Mutating a minibinder against an RHS repeat protein

The target is an RHS repeat protein from Alphaproteobacteria.

Target sequence: MSIGNVIQQDSLVYVYDEKGRQTAAFDVGPKGRLVGHTSTTVSVRRGAFTYTYDEEGYRKGKIVAADAASG

Starting binder sequence: MESVEEIVDSFQRDFSKVIFLVGKSKKKKYYKKDIEDFSEKQEKYLDEAEELKKKGKSSSELIEELRELSKDFDKFKKEIESD

Structure prediction before any mutation:
Amino acid sequence: MSIGNVIQQDSLVYVYDEKGRQTAAFDVGPKGRLVGHTSTTVSVRRGAFTYTYDEEGYRKGKIVAADAASG
Amino acid sequence: MESVEEIVDSFQRDFSKVIFLVGKSKKKKYYKKDIEDFSEKQEKYLDEAEELKKKGKSSSELIEELRELSKDFDKFKKEIESD
């Protein structure tokens, strides 16, 4: 199923499907900030990087943070 | 484990599973063992990463990531014990 909604509470991010069922949860730390999500990924800004997590909450990679790449 | 990156990934994955379980559970008895089991793994992961660091098989960034994850789990444990 696709990611329907994602919320952050403190240092934790919770992932819900399109039927509103919680499907994953993961830690982003006290300085992590939820940026947004797609149907299959969640993006979190922490420091100079934006980290990508899959719909199961597992980290897949990181890229240079979006505000450093503004154009 | 062969690298600190594998340790960080495993830690993150195990931590995520515990967070998910706690979020779905209504009572502490349903996740107490899982928390205790991961606390034992936490100690093992930190020890393994330290050994790899001594062998020069780590980067400072990966060690820092692991330390932050470990600190976050310590805080998580304290928060759920209060609730």

All structures and outcomes here are computed predictions, not measurements.

What does Val4Ala/Val8Leu do to the starting binder? Both positions are in helix 1, where Val4 has no stable target contact and Val8 grazes the target's Arg59. Predicted binding is sharply reduced, so the starting design remains the baseline, the best design so far on which each step builds. Neither new residue holds a target contact, and the binder's Ser16 loses its hydrogen bond to the backbone of target Ala25, perhaps because the helix sits differently.

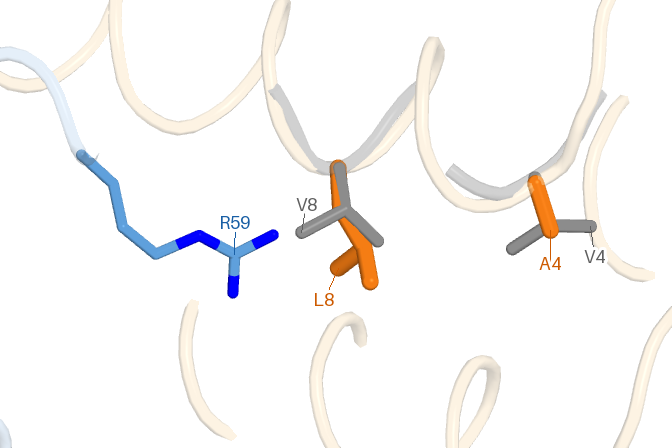
Val4Ala/Val8Leu is shown with target Arg59, with old side chains in gray, new ones in orange and target residues in blue. Only one of the repeated predictions is pictured each time, with dashes for its possible hydrogen bonds; the description keeps to bonds found in a majority of the models.

What if an acidic side chain is shortened by Glu65Asp? Glu65, in helix 3, forms a salt bridge with the target's Arg59. Predicted binding is improved, and Asp65 joins the baseline. It pairs with both Arg46 and Arg59 of the target, suggesting that the shorter side chain places its negative charge better between them.

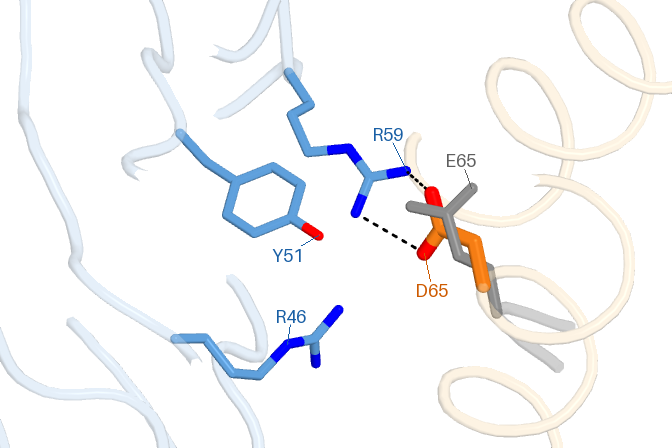
Glu65Asp is shown with target Arg46, Tyr51 and Arg59.

How does Ser16Ala/Asp65Leu fare? Ser16, in helix 1, hydrogen bonds to the backbone of target Ala25 and rests on target Phe26, while Asp65 bridges the two arginines. Predicted binding is greatly reduced, and neither mutation is kept. The binder cannot be placed reliably on the target. Both mutations remove polar groups, and this step cannot separate their effects.

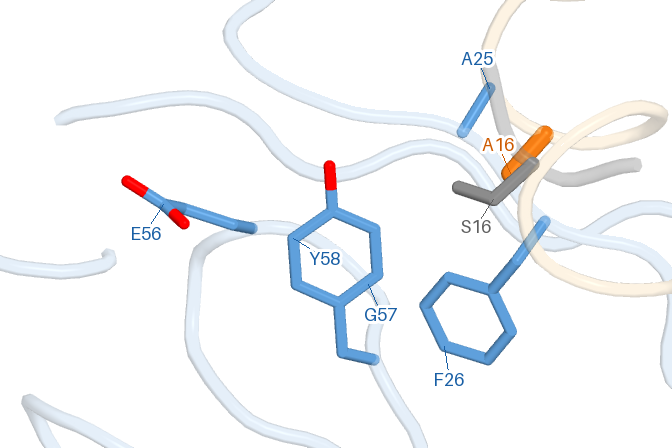
Ser16Ala is shown with target Ala25, Phe26, Glu56, Gly57 and Tyr58.

What comes of Phe15Val/Asp65Ala? Phe15, in helix 1, lies against target Asp27, and Asp65 holds its salt bridges. The pair is dropped, with predicted binding much reduced. No dependable pose emerges, and the lost ring, the lost charge or both could be responsible.

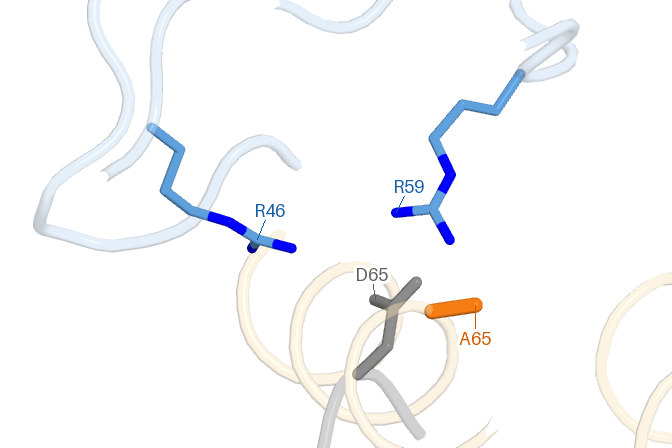
Asp65Ala is laid onto the earlier design's pose, with target Arg46 and Arg59.

What about Phe15Tyr/Phe20Met, both in helix 1? Phe15 touches target Asp27, and Phe20 covers target Gln22, Thr23 and Ala24. Predicted binding is strongly reduced, and the baseline stands. Tyr15 adds a hydrogen bond to Asp27, and Met20 extends its reach to target Ala25. However, the binder's Gln12 loses its hydrogen bonds to the backbone of target Gly57 and Arg59, which may outweigh the gains.

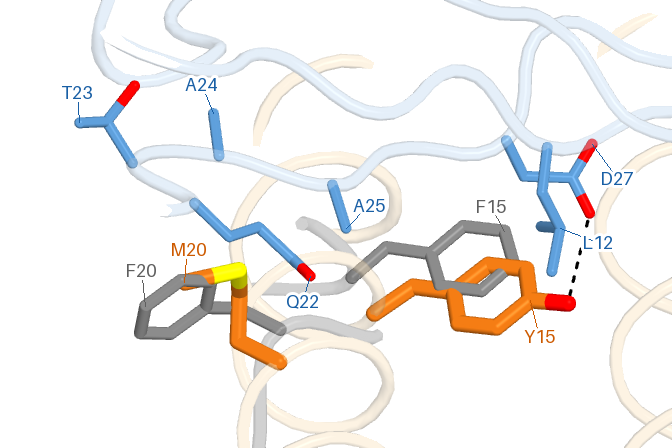
Phe15Tyr/Phe20Met is shown with target Leu12, Gln22, Thr23, Ala24, Ala25 and Asp27.

How does the binder respond to Ser16Ala/Lys24Gln? Ser16 contacts target Ala25 and Phe26, while Lys24, further along helix 1, has no regular partner. This step improves predicted binding, and both mutations are carried forward. Ala16 gives up the hydrogen bond but nestles against target Phe26 and Tyr58, and Gln24 brushes target Gln22. A methyl group plausibly suits those aromatic neighbors, though either mutation could supply the gain.

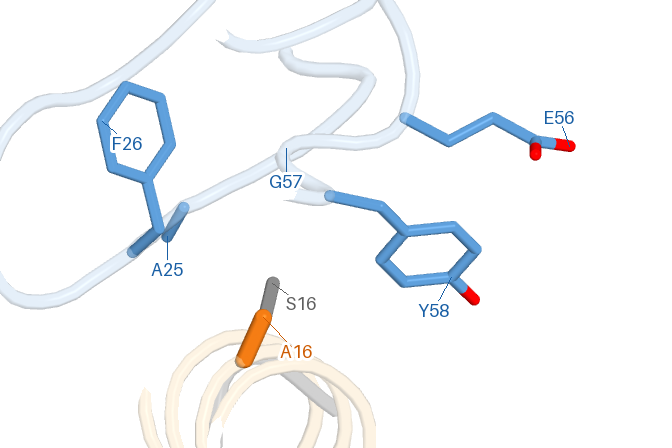
Ser16Ala appears with target Ala25, Phe26, Glu56, Gly57 and Tyr58.

What happens with Gln12Phe/Asp72Asn? Gln12, in helix 1, hydrogen bonds to the backbone of target Gly57 and Arg59. Asp72, in helix 3, pairs with target Arg46 but sits near the like charge of target Asp27. Predicted binding is heavily reduced, and the pair is discarded. The pose is uncertain, but phenylalanine cannot make glutamine's hydrogen bonds, and asparagine would relieve repulsion only by sacrificing a salt bridge.

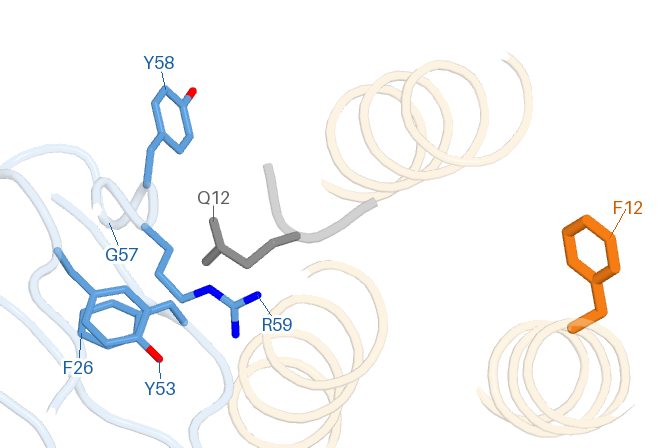
Gln12Phe is laid onto the earlier design's pose, with target Phe26, Tyr53, Gly57, Tyr58 and Arg59.

What does Ile19Val/Leu69Phe do? Ile19, in helix 1, fits against target Leu12, Ala25, Phe26 and Asp27, while Leu69, in helix 3, skims target Asp27 and Arg59. With predicted binding sharply reduced, the baseline holds. There is no trustworthy pose to inspect. Valine may underfill its patch, or phenylalanine may crowd the interface.

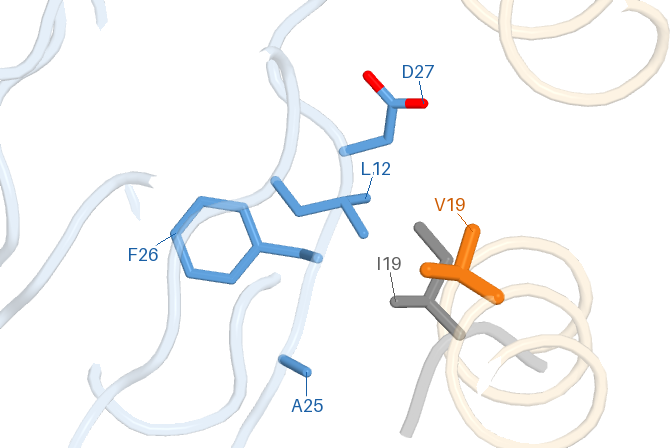
Ile19Val is shown with target Leu12, Ala25, Phe26 and Asp27.

And Arg13Gly/Glu61Arg? Arg13, in helix 1, leans on target Tyr58. Glu61, in helix 3, touches target Phe49 and forms a salt bridge with target Lys62. Predicted binding is greatly reduced, so both are left behind. The binder's placement becomes unclear. Glycine may weaken the helix and its packing, and arginine could repel Lys62.

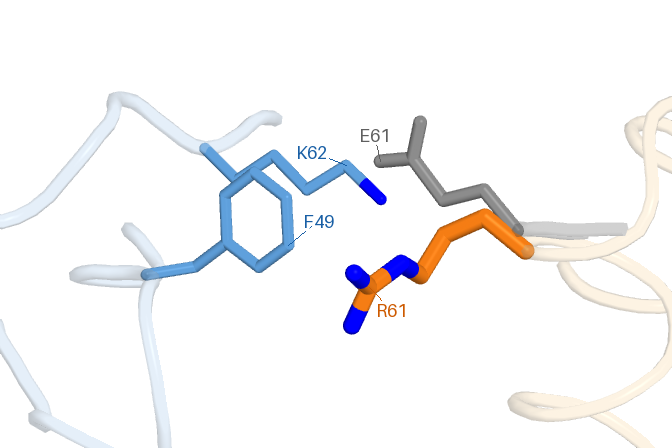
Glu61Arg is laid onto the earlier design's pose, with target Phe49 and Lys62.

What is the effect of Asp14Ser alone? Asp14 sits in helix 1 without a lasting target contact. Predicted binding is strongly reduced, and aspartate stays. No reliable pose is found, and target contacts do not explain the loss.

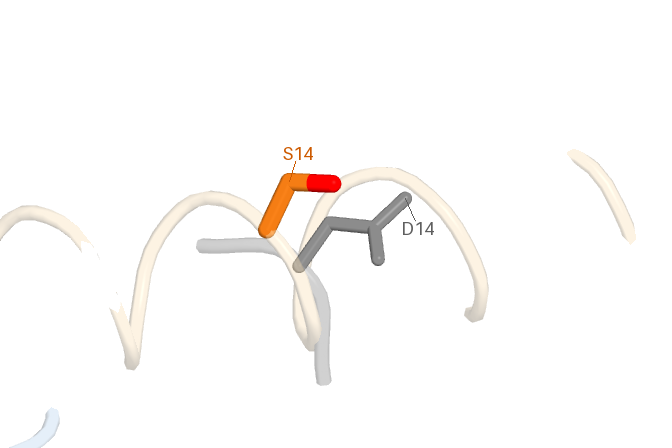
Asp14Ser is shown with no target residue close enough to draw.

Where does Gly23Ser/Glu43Ser lead? Neither Gly23 in helix 1 nor Glu43 in helix 2 consistently touches the target. Predicted binding is improved, making this the new baseline. Ser23 hydrogen bonds to target Gln22, and the binder's Gln24 now does too, while Ser43 has no steady partner. These bonds to the target's amide are a plausible cause, although neither mutation is tested alone.

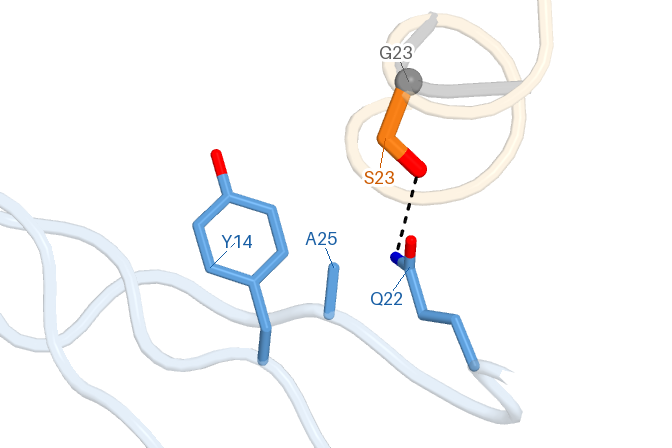
Gly23Ser is shown with target Tyr14, Gln22 and Ala25.

How does Val4Ala/Lys54Arg compare? Val4 in helix 1 and Lys54 in helix 2 both lack stable target contacts. Predicted binding comes out reduced, and neither mutation is adopted. The replacements lack such contacts too, so the interface offers no explanation.

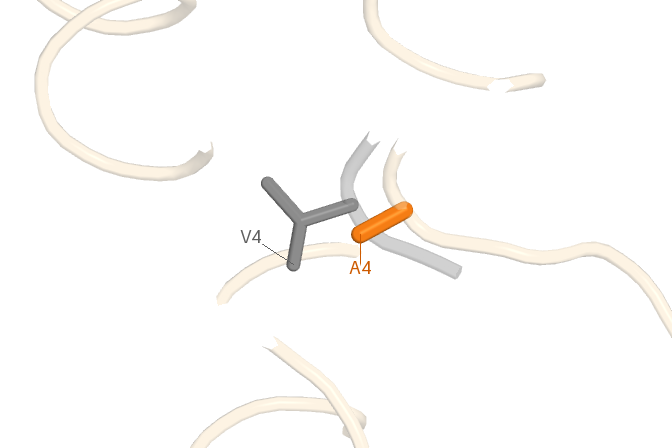
Val4Ala is shown with no target residue near enough to include.

What follows from Asp14Glu/Leu21Lys? Neither of the original helix 1 residues steadily engages the target. The pair reduces predicted binding and is set aside. The new residues do not engage it either, but the binder shifts. Despite new contacts elsewhere, its Glu61, Asp65 and Glu68 lose their salt bridges to target Lys62, Arg59 and Arg46, respectively, which may account for the decline.

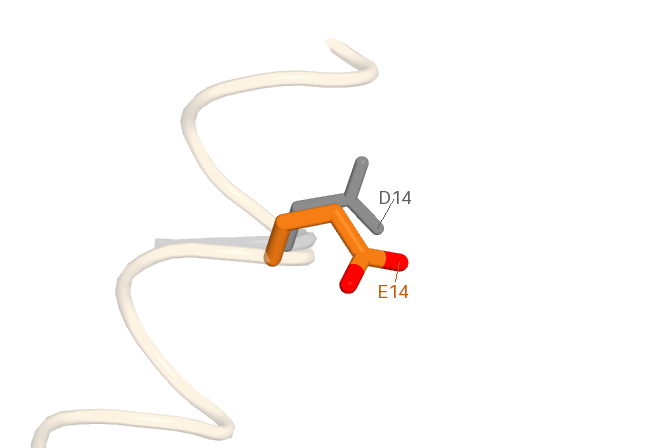
Asp14Glu is shown with no target residue in drawing range.

What does the isomer swap Ile7Leu do? Ile7, in helix 1, makes no persistent target contact. Predicted binding is reduced, so isoleucine is retained. Leu7 makes none either, leaving the result unexplained by contacts, though packing within the binder might change.

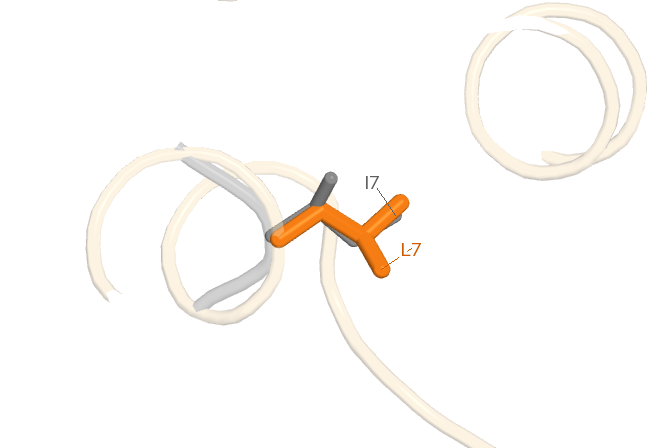
Ile7Leu appears with no target residue close enough to draw.

What about Lys17Leu/Phe20Tyr? In helix 1, Lys17 rests against target Tyr58, and Phe20 lies over target Gln22, Thr23 and Ala24. Predicted binding is much reduced, and the baseline is kept. With no dependable pose, the cause is uncertain. The added hydroxyl may fit poorly against the target's strand, or branched leucine may be a poor substitute for flexible lysine.

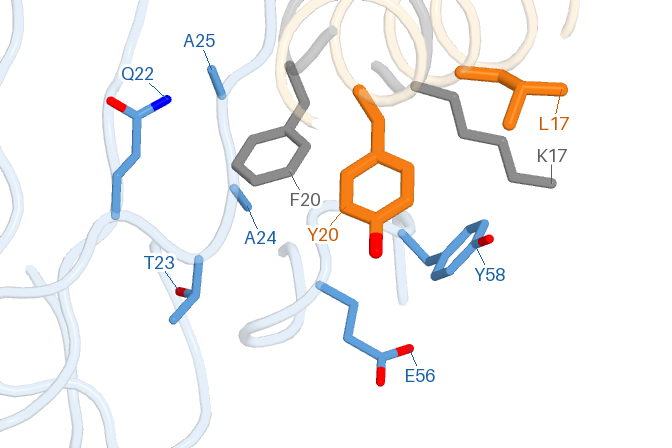
Lys17Leu/Phe20Tyr is shown with target Gln22, Thr23, Ala24, Ala25, Glu56 and Tyr58.

How does Asp65Leu fare by itself? In this baseline, Asp65 forms a salt bridge with target Arg59. Predicted binding is sharply reduced, and aspartate remains. Leu65 finds no stable partner, the pose moves, and the binder's Gln12 loses its backbone hydrogen bonds and its packing against target Tyr58. The acid appears to help hold the wider interface in place, which fits the earlier losses with leucine and alanine here.

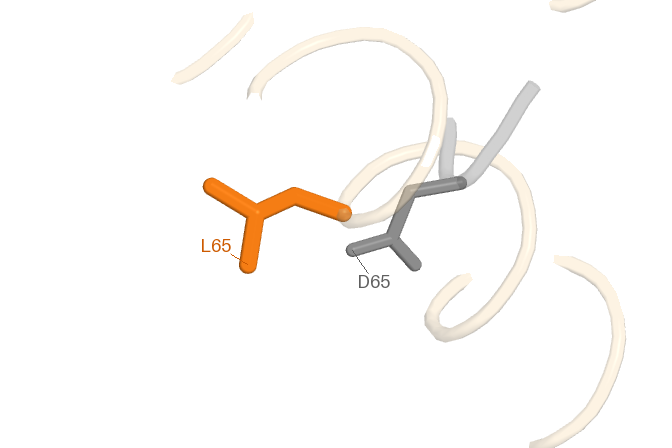
Asp65Leu is shown with the old binder laid onto the new pose and no target residue close enough to draw.

What results from Leu46Ile/Lys57Glu? Leu46 in helix 2 and Lys57 in a binder loop have no regular target partners. Predicted binding is reduced, and the pair is not carried forward. Neither replacement gains a partner, so contacts leave the cause open.

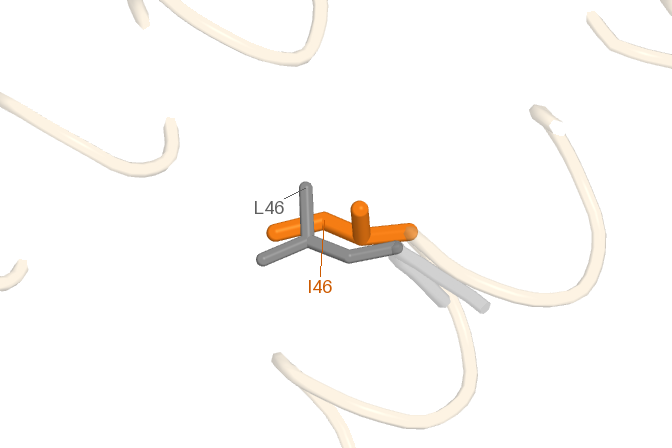
Leu46Ile is shown with no target residue near enough to draw.

What does Val8Leu/Glu36Lys bring? Val8 lightly touches target Arg59, while Glu36, in helix 2, has no lasting target contact. This step reduces predicted binding and leaves the baseline in place. Leu8 now packs against Arg59, Lys36 gains no contact, and the binder's Asp65 switches from Arg59 to target Lys62. The larger leucine may disturb that salt bridge, though the charge reversal could also contribute.

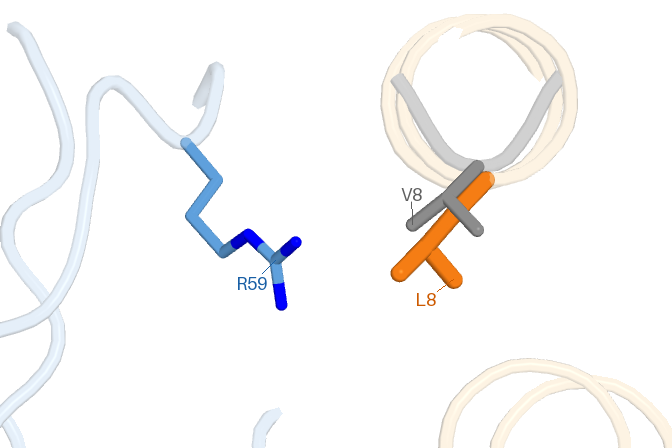
Val8Leu is shown with target Arg59.

Which design is best overall? It carries Ser16Ala/Gly23Ser/Lys24Gln/Glu43Ser/Glu65Asp. Its predicted binding is greatly improved over the start, and its interface is modelled with confidence.

Final binder sequence: MESVEEIVDSFQRDFAKVIFLVSQSKKKKYYKKDIEDFSEKQSKYLDEAEELKKKGKSSSELIEDLRELSKDFDKFKKEIESD

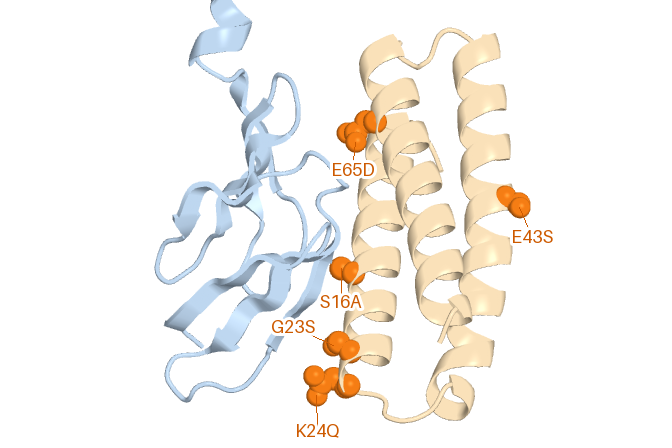
The final complex shows the target in pale blue and the binder in pale orange, with side chains that differ from the start as orange spheres.

What does this target want from a binder? Along binder helix 1, the predictions favor Gln12 for hydrogen bonds to the backbone of the target's Gly57 to Arg59 loop, and a small Ala16 against target Phe26 and Tyr58. The long side chains of binder Arg13 and Lys17 also lie against that tyrosine. The binder's bulky, nonpolar Phe15, Ile19 and Phe20 cover the target's strands, while its polar Ser23 and Gln24 hydrogen bond to target Gln22. These preferences come from paired mutations, so their individual weights are uncertain.

Along helix 3, the predictions favor acids at 61, 65, 68 and 72 facing target Lys62, Arg59 and Arg46, with binder Phe76 against target Leu12. The clearest case is position 65, where aspartate outperforms both glutamate and leucine in single mutations. The predictions argue against removing that charge or gaining local contacts at the expense of Gln12's hydrogen bonds. They also favor retaining binder Ile7 and Asp14, where even modest mutations without a steady target contact reduce predicted binding.